Q: The target is a bacterial methylated-DNA--[protein]-cysteine S-methyltransferase: MEIAPTLFQKRVYNFVRTIPKGKTMSYAQVAEAIGRPRAYRAVGNALNRNPYILEVPCHRVIRSDGSIGGFNSGTARKKTLLRAEGAI

The starting antibody Fv, with chains H: and L: each numbered sequentially, is: VH: QVQLVQSGAEVKKPGSSVKVSCKASGYRFSISSISWVRQAPGQGLEYLGIILPFFSYANYNEKFKGRVTITADKSTSTAYMELSSLRSEDTAVYYCARIYYSGPVGGGALDVWGQGTMVTVSS VL: DVVMTQSPLSLPVTLGQPASISCRSSQSVPNRFGLTQLYWFQQRPGQSPRRLIYEASNRDSGVPDRFSGSGSGTDFTLKISRVEAEDVGVYYCMQAEYFPPTFGQGTKLEIK

Co-folded model of the target and the binder:
């Protein structure tokens, strides 16, 4: 059964929806944008648990060094999505 | 203290352009957004568009596409709205307002507004 | 564009009495992940708009607890439990789920 998201998860998902197609942000930048600048690991965990793949473009969040990072459907799928959007 | 401070009132002739500035302070400008909203005398609020300074990305209400340009300068934490080919019906107060998702206590659309800039278009 | 329709447009109220303002959207404003992009603003005479309610039901800091927001889907309500003289002004709802964000026409609240 789906577990209701925490307020922190809700802020992450609603903010990540605002990242335009073809653009990316780092986990640390997302954490800063939602007012929790030290919570970048928690941002990663929230995005890995994202049950709203079609609505929340969590693939647009990458590591600060530009590397892809993790994805709940695997890094190959994340890379495919980013290429289709022209972000990489 | 979060503030948005706008440039002063302008009187313009039809056919000219106006550029209104909106200087932000008290928060991290680069990872938030600024929207522009106008209000003609005695009328309601009308959304013009938005700038996402981090992405250098602007989006416009289709009603104003082609006449409005919204930009930002991250180094000065300042957003700009330029409206061209002015007409008398563009006479309005122009507001900038912030979109900011900050902290465990709420954020979201248009939480802080500038003081407004009166633009009067008359011949 | 999503059309936001406010009712009433003019709202005379006796001091100390409740007031209620309706806002209806032409499309559903969904509760996305527990957050609804529906906002209420107050504009006192001669002033900039001030956000009162964010995400349909949350009061902004410094907003008196006599103000409350509620609703879901296409129907939203702003209530003032006991109107005070300082509440005079125009009230706007706004949806920000769909671009462009759109405002209701405004409800002018007056004492009497």
């Amino acid at each position: 059964m789906e577990i209701a998201p925490t307020l922190f998860q809700k802020r992450v998902y609603n903010f990540v929806r605002t990242i335009p197609k073809g653009k990316t942000m780092s986990y640390a930048q997302v954490a800063e944008a939602i007012g929790r600048p030290r919570a970048y690991r928690a941002v990663g965990n929230a995005l890995n648990r994202n049950p709203y793949i079609l609505e929340v473009p969590c693939h647009r969040v990458i590591r600060s060094d530009g590397s892809i990072g993790g994805f709940n459907s695997g890094t190959a799928r994340k890379k495919t999505l980013l290429r289709a959007e022209g972000a990489i | 203290q979060v503030q948005l401070v706008q440039s002063g009132a302008e009187v313009k002739k039809p056919g000219s352009s106006v550029k209104v500035s909106c200087k932000a302070s008290g928060y991290r400008f680069s990872i938030s957004s600024i929207s522009w909203v106008r209000q003609a005398p005695g009328q309601g609020l009308e959304y013009l568009g938005i700038i996402l300074p981090f992405f250098s990305y602007a989006n416009y209400n289709e009603k104003f596409k082609g006449r409005v340009t919204i930009t930002a300068d991250k180094s000065t934490s300042t957003a700009y709205m330029e409206l061209s080919s002015l007409r008398s019906e563009d006479t309005a107060v122009y507001y900038c307002a912030r979109i900011y998702y900050s902290g465990p206590v709420g954020g979201g659309a248009l939480d802080v507004w500038g003081q407004g800039t009166m633009v009067t278009v008359s011949s | 564009d999503v059309v936001m329709t406010q009712s009433p447009l003019s709202l005379p109220v006796t001091l100390g009495q409740p007031a209620s303002i309706s806002c209806r959207s032409s499309q559903s404003v969904p509760n996305r992940f527990g957050l609804t992009q529906l906002y209420w603003f107050q504009q006192r005479p001669g002033q900039s708009p001030r956000r009162l309610i964010y995400e349909a039901s949350n009061r902004d800091s410094g907003v008196p607890d006599r103000f409350s927001g509620s609703g879901s889907g296409t129907d939203f309500t702003l209530k003032i439990s006991r109107v005070e003289a300082e509440d005079v002004g125009v009230y706007y709802c706004m949806q920000a789920e769909y671009f462009p964000p759109t405002f209701g026409q405004g409800t002018k609240l007056e004492i009497k």

A: Every structure and effect here is computed, not measured, with outcomes resting on how a predicted interface scores.

Q: What does the first trial, H:Y101F + L:N31K, do?

A: H:Y101 in CDR-H3 rests against target F15 and shares a backbone hydrogen bond with I34, while L:N31 in CDR-L1 has no stable contact. The pair scores level with the start, which remains the template. H:F101 touches target N14, F15, T18 and I34, H:G103 gains a backbone hydrogen bond to R11, and L:K31 finds no partner. The tyrosine hydroxyl seems dispensable.

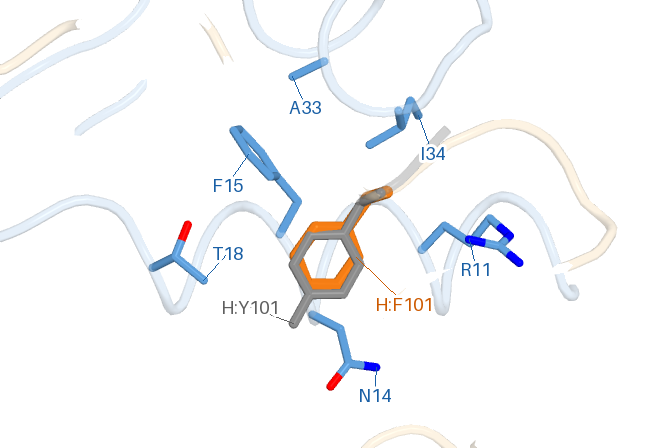
H:Y101F is shown with the old side chain gray, the new one orange, and target residues including N14, F15, T18 and I34 blue. These views use one predicted model apiece and draw its polar contacts as dashes; the text goes by what most predictions agree on, which may be fewer bonds.

Q: And H:L110I?

A: This CDR-H3 leucine makes no lasting target contact, and the edit is computed to be neutral. Isoleucine makes none either. The H:Y101 contact with target F15 and the H:G103 backbone bond to I34 drop out without evident cost.

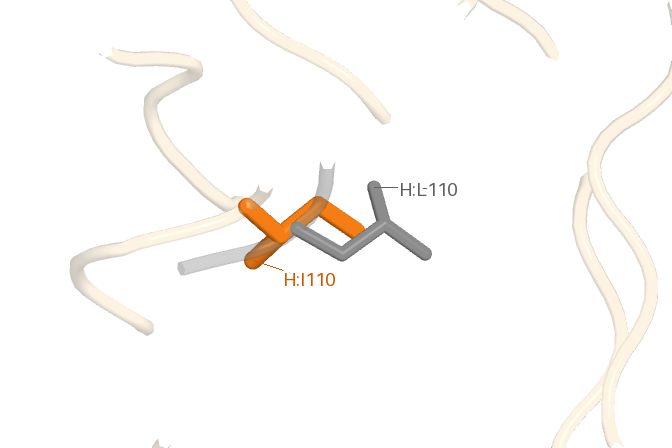
H:L110I is shown with no target residue near enough to draw.

Q: What about L:E97W?

A: L:E97 in CDR-L3 forms a salt bridge with target R17. Predicted binding is about unchanged. Tryptophan lies against target R17 and E55, perhaps trading charge pairing for comparable packing. At target I34, H:S102 gains contact while H:G103 loses its backbone bond.

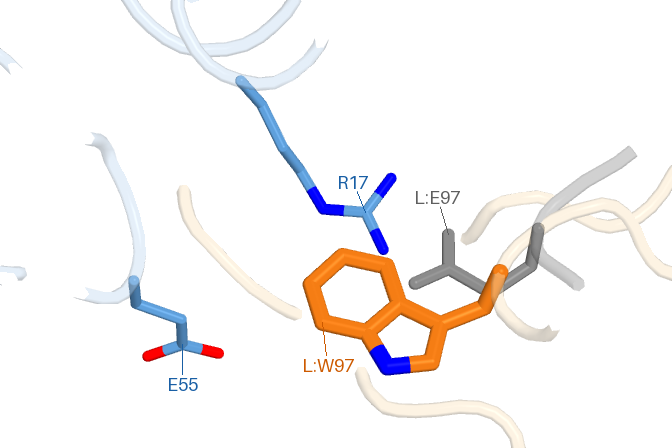
L:E97W is shown beside target R17 and E55.

Q: How does H:L52Q fare?

A: H:L52 in CDR-H2 leans on target P20. The edit is predicted to stabilize the complex and enters the template. Glutamine hydrogen-bonds to the backbone of target T18, so the gain probably comes from satisfying a polar group that leucine cannot.

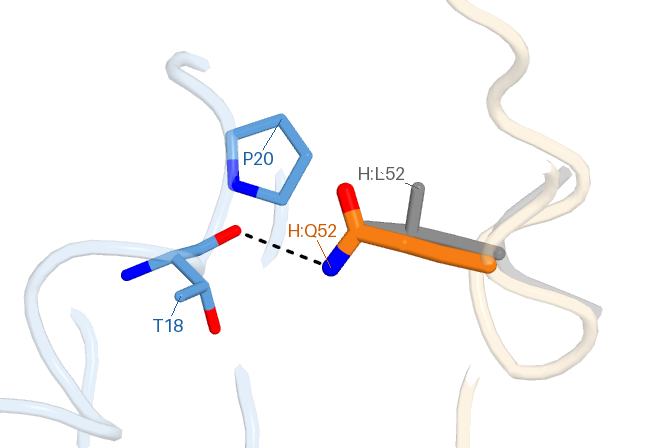
H:L52Q is shown with target T18 and P20.

Q: What happens with H:Y57D + L:R32K?

A: H:Y57 in CDR-H2 touches target P20, and L:R32 in CDR-L1 pairs with target E55. The variant scores alongside the template and is not kept. Aspartate still touches P20, lysine lies against E55 and preserves the salt bridge, and H:Q52 adds a hydrogen bond to T18. Both replacements appear to cover the old roles.

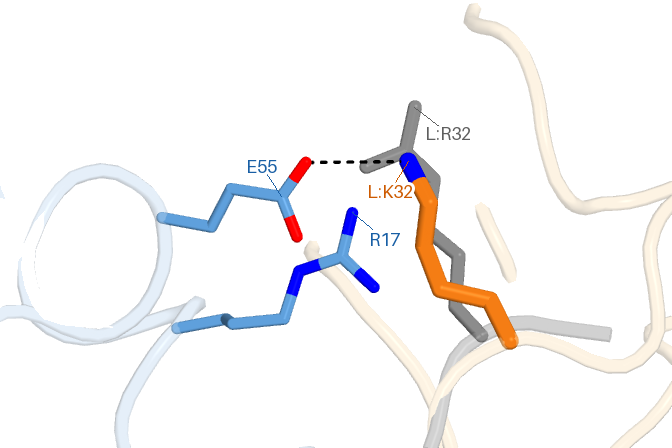
L:R32K is shown near target R17 and E55.

Q: And H:Y57F + L:F33G?

A: H:Y57 sits on target P20, while L:F33 in CDR-L1 nestles among target Y13, R17, Y52, E55 and V56. This pair scores far below the template. No reliable arrangement of the complex emerges, so the new contacts are unknown. Stripping the side chain from L:F33 is the likelier cause, though the edits are not separated.

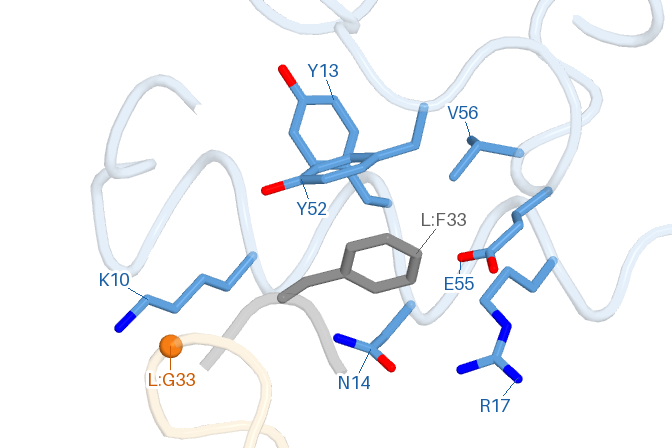
L:F33G is laid onto the earlier design's pose, near target Y13, R17, Y52 and V56.

Q: What does H:G103A + L:R32K give?

A: H:G103 in CDR-H3 only grazes target I34, and L:R32 has its salt bridge to target E55. The variant is predicted to bind better, and both edits join the template. H:A103 meets target F8 and R11, with backbone hydrogen bonds to I34 and R36, and H:P104 reaches target L7. L:K32 keeps the bridge and adds a backbone hydrogen bond with target Y52. Alanine may fill a gap and steady the loop, but neither edit is tested alone.

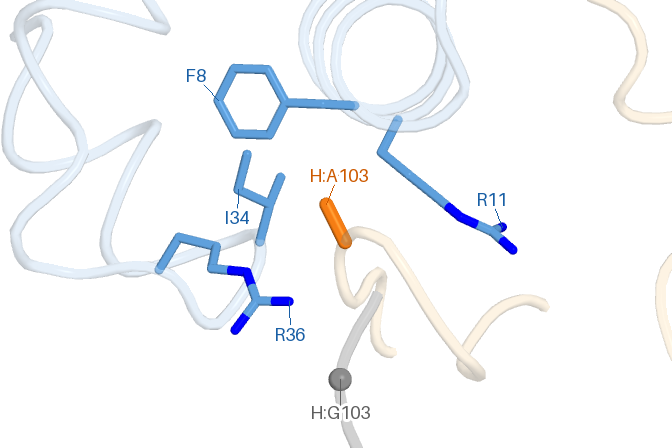
H:G103A is shown with target F8, R11, I34 and R36, the old binder laid onto the new pose.

Q: How about H:F55D + H:Y101I?

A: H:F55 in CDR-H2 contacts target I19, P20, K23 and M25, with a backbone hydrogen bond to K23. H:Y101 covers target N14, F15 and T18. The pair is computed to be strongly unfavorable, and its placement is too uncertain to read contacts from. A charge in a largely nonpolar patch is plausibly costly, and losing the H:Y101 ring may contribute.

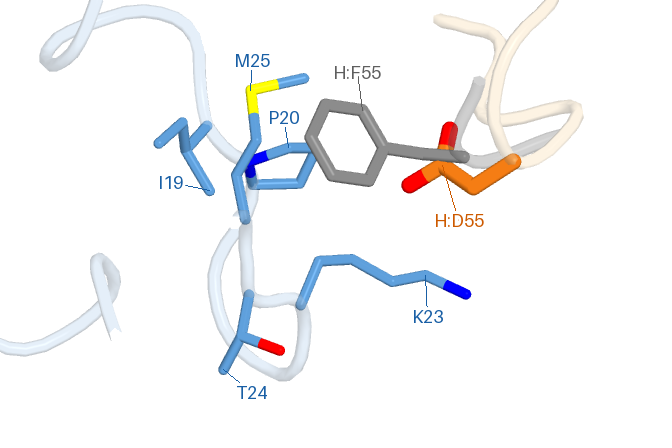
H:F55D is laid onto the earlier design's pose, beside target I19, P20, K23 and M25.

Q: And H:Y57W + L:F33Y?

A: H:Y57 touches target P20, and L:F33 now touches R17, Y52 and V56. The edits are predicted to destabilize the complex greatly. Both new rings keep those partners, and L:Y33 even hydrogen-bonds to target E55. However, H:F55 loses its bond to K23, H:P104 leaves target L7, and L:K32 packs less against E55. The extra bulk may shift the binder, though the contacts hardly explain so large a drop.

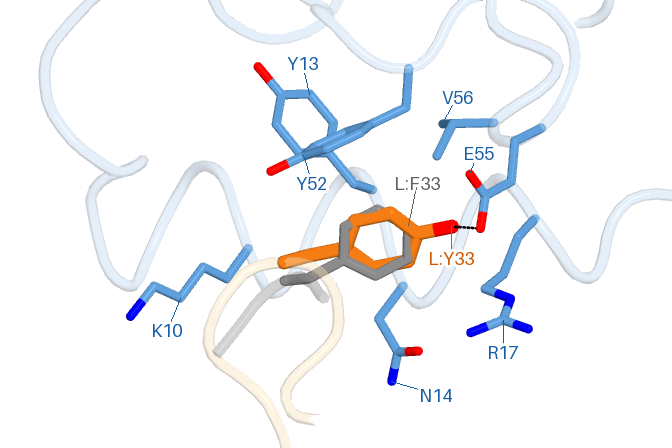
L:F33Y is shown among target R17, Y52, E55 and V56.

Q: What comes of H:F54Y + H:F55L?

A: H:F54 in CDR-H2 lies on target M25 and Q29, next to H:F55 on I19, P20, K23 and M25. The variant is predicted to bind worse. Tyrosine adds a hydrogen bond to Q29, but leucine no longer packs against I19 or K23. H:Q52 and H:Y101 lose contacts with target T18, H:P104 loses target L7, and L:K32 nears the like-charged R17. Leucine may be too small here.

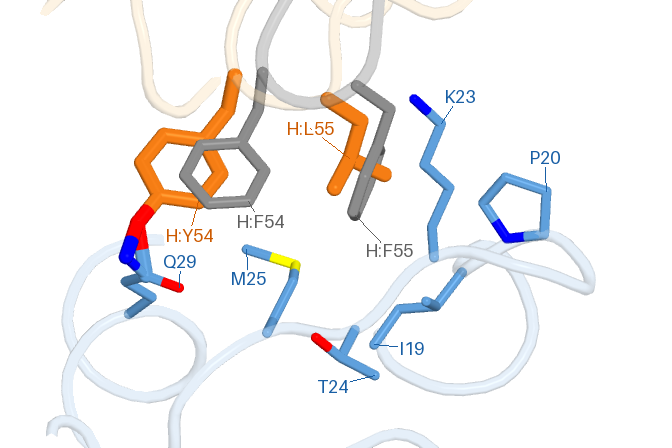
H:F54Y + H:F55L is shown with target I19, P20, K23, M25 and Q29.

Q: What about H:I31R + L:K32N?

A: H:I31 in CDR-H1 rests on target E32 and A33, while L:K32 engages target E55 and Y52. The result scores far below the template. Arginine gains a salt bridge and a hydrogen bond with E32, but asparagine only brushes R17 and E55. CDR-H3 contacts also rearrange, and H:F55 loses its K23 bond. Losing the lysine's charge pair may be responsible, as may accommodating the long arginine.

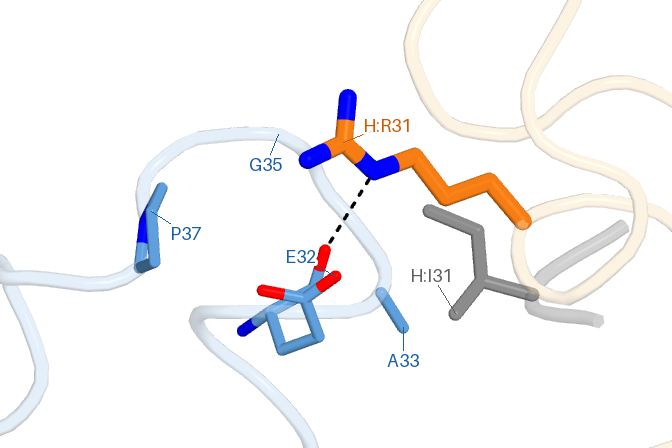
H:I31R is shown with target E32, A33 and G35, the old binder laid onto the new pose.

Q: And H:P104T + L:F33I?

A: H:P104 in CDR-H3 touches target L7, and L:F33 touches R17, Y52 and V56. The pair is computed to be favorable and becomes the template. Threonine only skims target R11 and R36, and H:A103 stops packing against R11. L:I33 meets target K10, Y13, R17 and Y52, suggesting that a branched aliphatic side chain suits this helix face, although the credit cannot be divided.

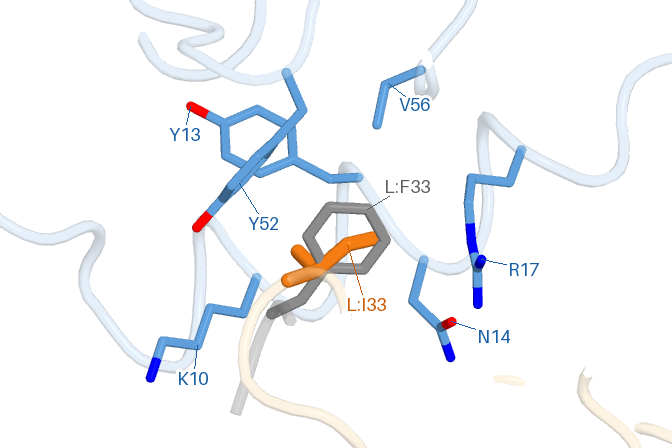
L:F33I is shown among target K10, Y13, R17 and Y52.

Q: What does H:Y57D + L:I33F do?

A: H:Y57 still sits on target P20, and L:I33 on K10, Y13, R17 and Y52. This scores below the template. Aspartate keeps P20 and phenylalanine adds target N14 and V56, but H:F55 loses its K23 bond. Since H:Y57D was earlier part of a neutral pair, the result hints that isoleucine fits better than the ring, despite touching less.

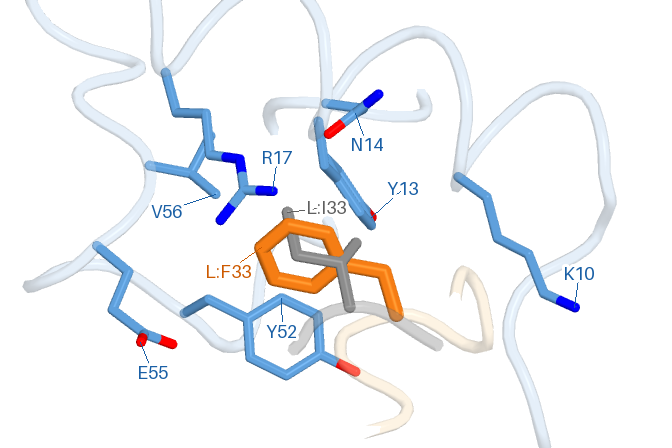
L:I33F is shown with target K10, Y13, N14, R17, Y52 and V56.

Q: How does H:T104D fare?

A: H:T104 has only glancing contact with target R11 and R36. The edit is computed to be neutral and is not kept. Aspartate forms a salt bridge with R36, whose benefit may be offset by the cost of shedding water.

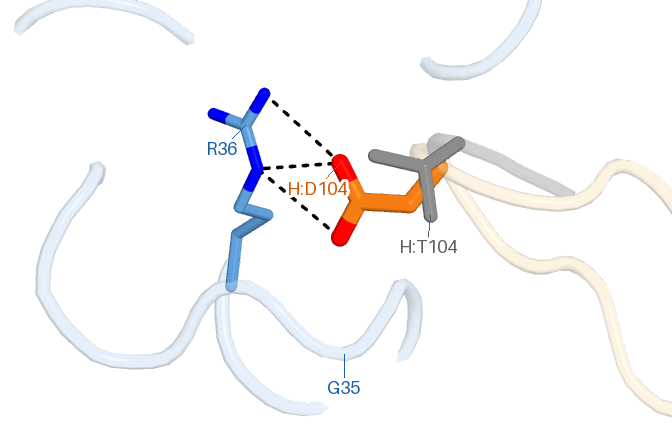
H:T104D is shown beside target G35 and R36.

Q: And H:T104D + H:V105E?

A: H:T104 skims those same arginines, and its neighbor H:V105 has no regular partner. Predicted binding hardly moves, so the template stands. Aspartate bridges to target R36, both it and H:A103 make backbone hydrogen bonds with R11, and glutamate scarcely reaches R11. Negative charge here seems to add little.

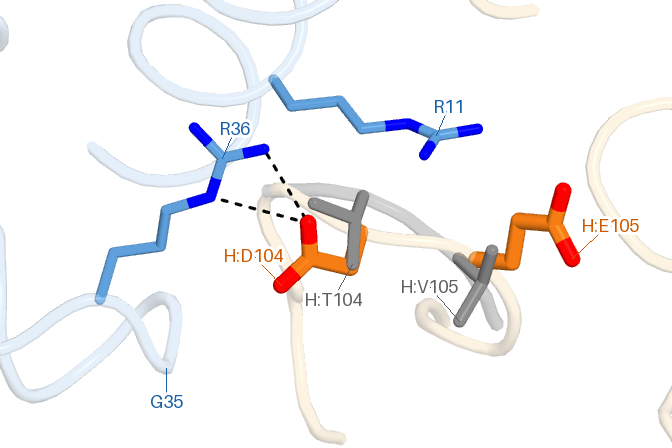
H:T104D + H:V105E is shown with target R11, G35 and R36.

Q: What about H:F54I + H:Y101F?

A: H:F54 contacts target M25 and Q29, and H:Y101 contacts N14, F15 and T18. The variant scores level with the template and is set aside. Isoleucine hardly reaches its partners, phenylalanine keeps F15 and T18, and H:F55 loses its K23 bond. Neither that bond nor the H:F54 ring appears essential.

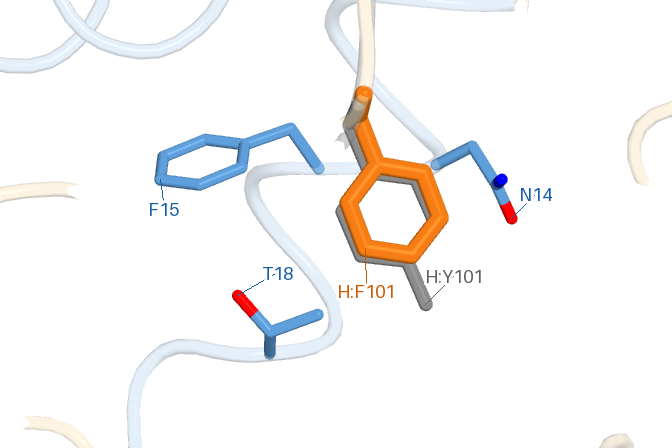
H:Y101F is shown with target N14, F15 and T18.

Q: Which design is best overall?

A: It carries H:L52Q + H:G103A + H:P104T + L:R32K + L:F33I and is predicted to bind far better than the start, with moderate confidence in the modelled interface. Its sequence is: VH: QVQLVQSGAEVKKPGSSVKVSCKASGYRFSISSISWVRQAPGQGLEYLGIIQPFFSYANYNEKFKGRVTITADKSTSTAYMELSSLRSEDTAVYYCARIYYSATVGGGALDVWGQGTMVTVSS VL: DVVMTQSPLSLPVTLGQPASISCRSSQSVPNKIGLTQLYWFQQRPGQSPRRLIYEASNRDSGVPDRFSGSGSGTDFTLKISRVEAEDVGVYYCMQAEYFPPTFGQGTKLEIK

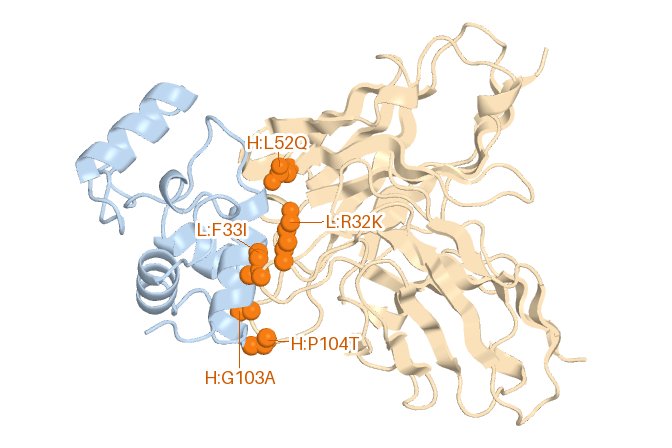
The whole final complex is shown with the target pale blue, the binder pale orange, and side chains that differ from the start as orange spheres.

Q: What does this target want from a binder?

A: The predictions favor an aromatic H:F55 against target I19, P20 and M25, and a polar H:Q52 bonding to the T18 backbone, the only gain traced to a single edit. In CDR-H3, they favor a ring at H:101 over target F15 and T18, and a small H:A103 beside F8 and I34. In CDR-L1, they favor a positive L:K32 facing target E55 and a hydrophobic L:I33 against Y13, R17 and Y52. The salt bridges from H:R28 to target E32 and from L:E55 to R11 persist but are untested.

Judging from paired edits, they disfavor a charged or smaller residue at H:55, glycine or tyrosine at L:33, and arginine at H:31 combined with a neutral L:32. Added contacts alone are a poor guide: a new salt bridge to target R36 brings no predicted gain.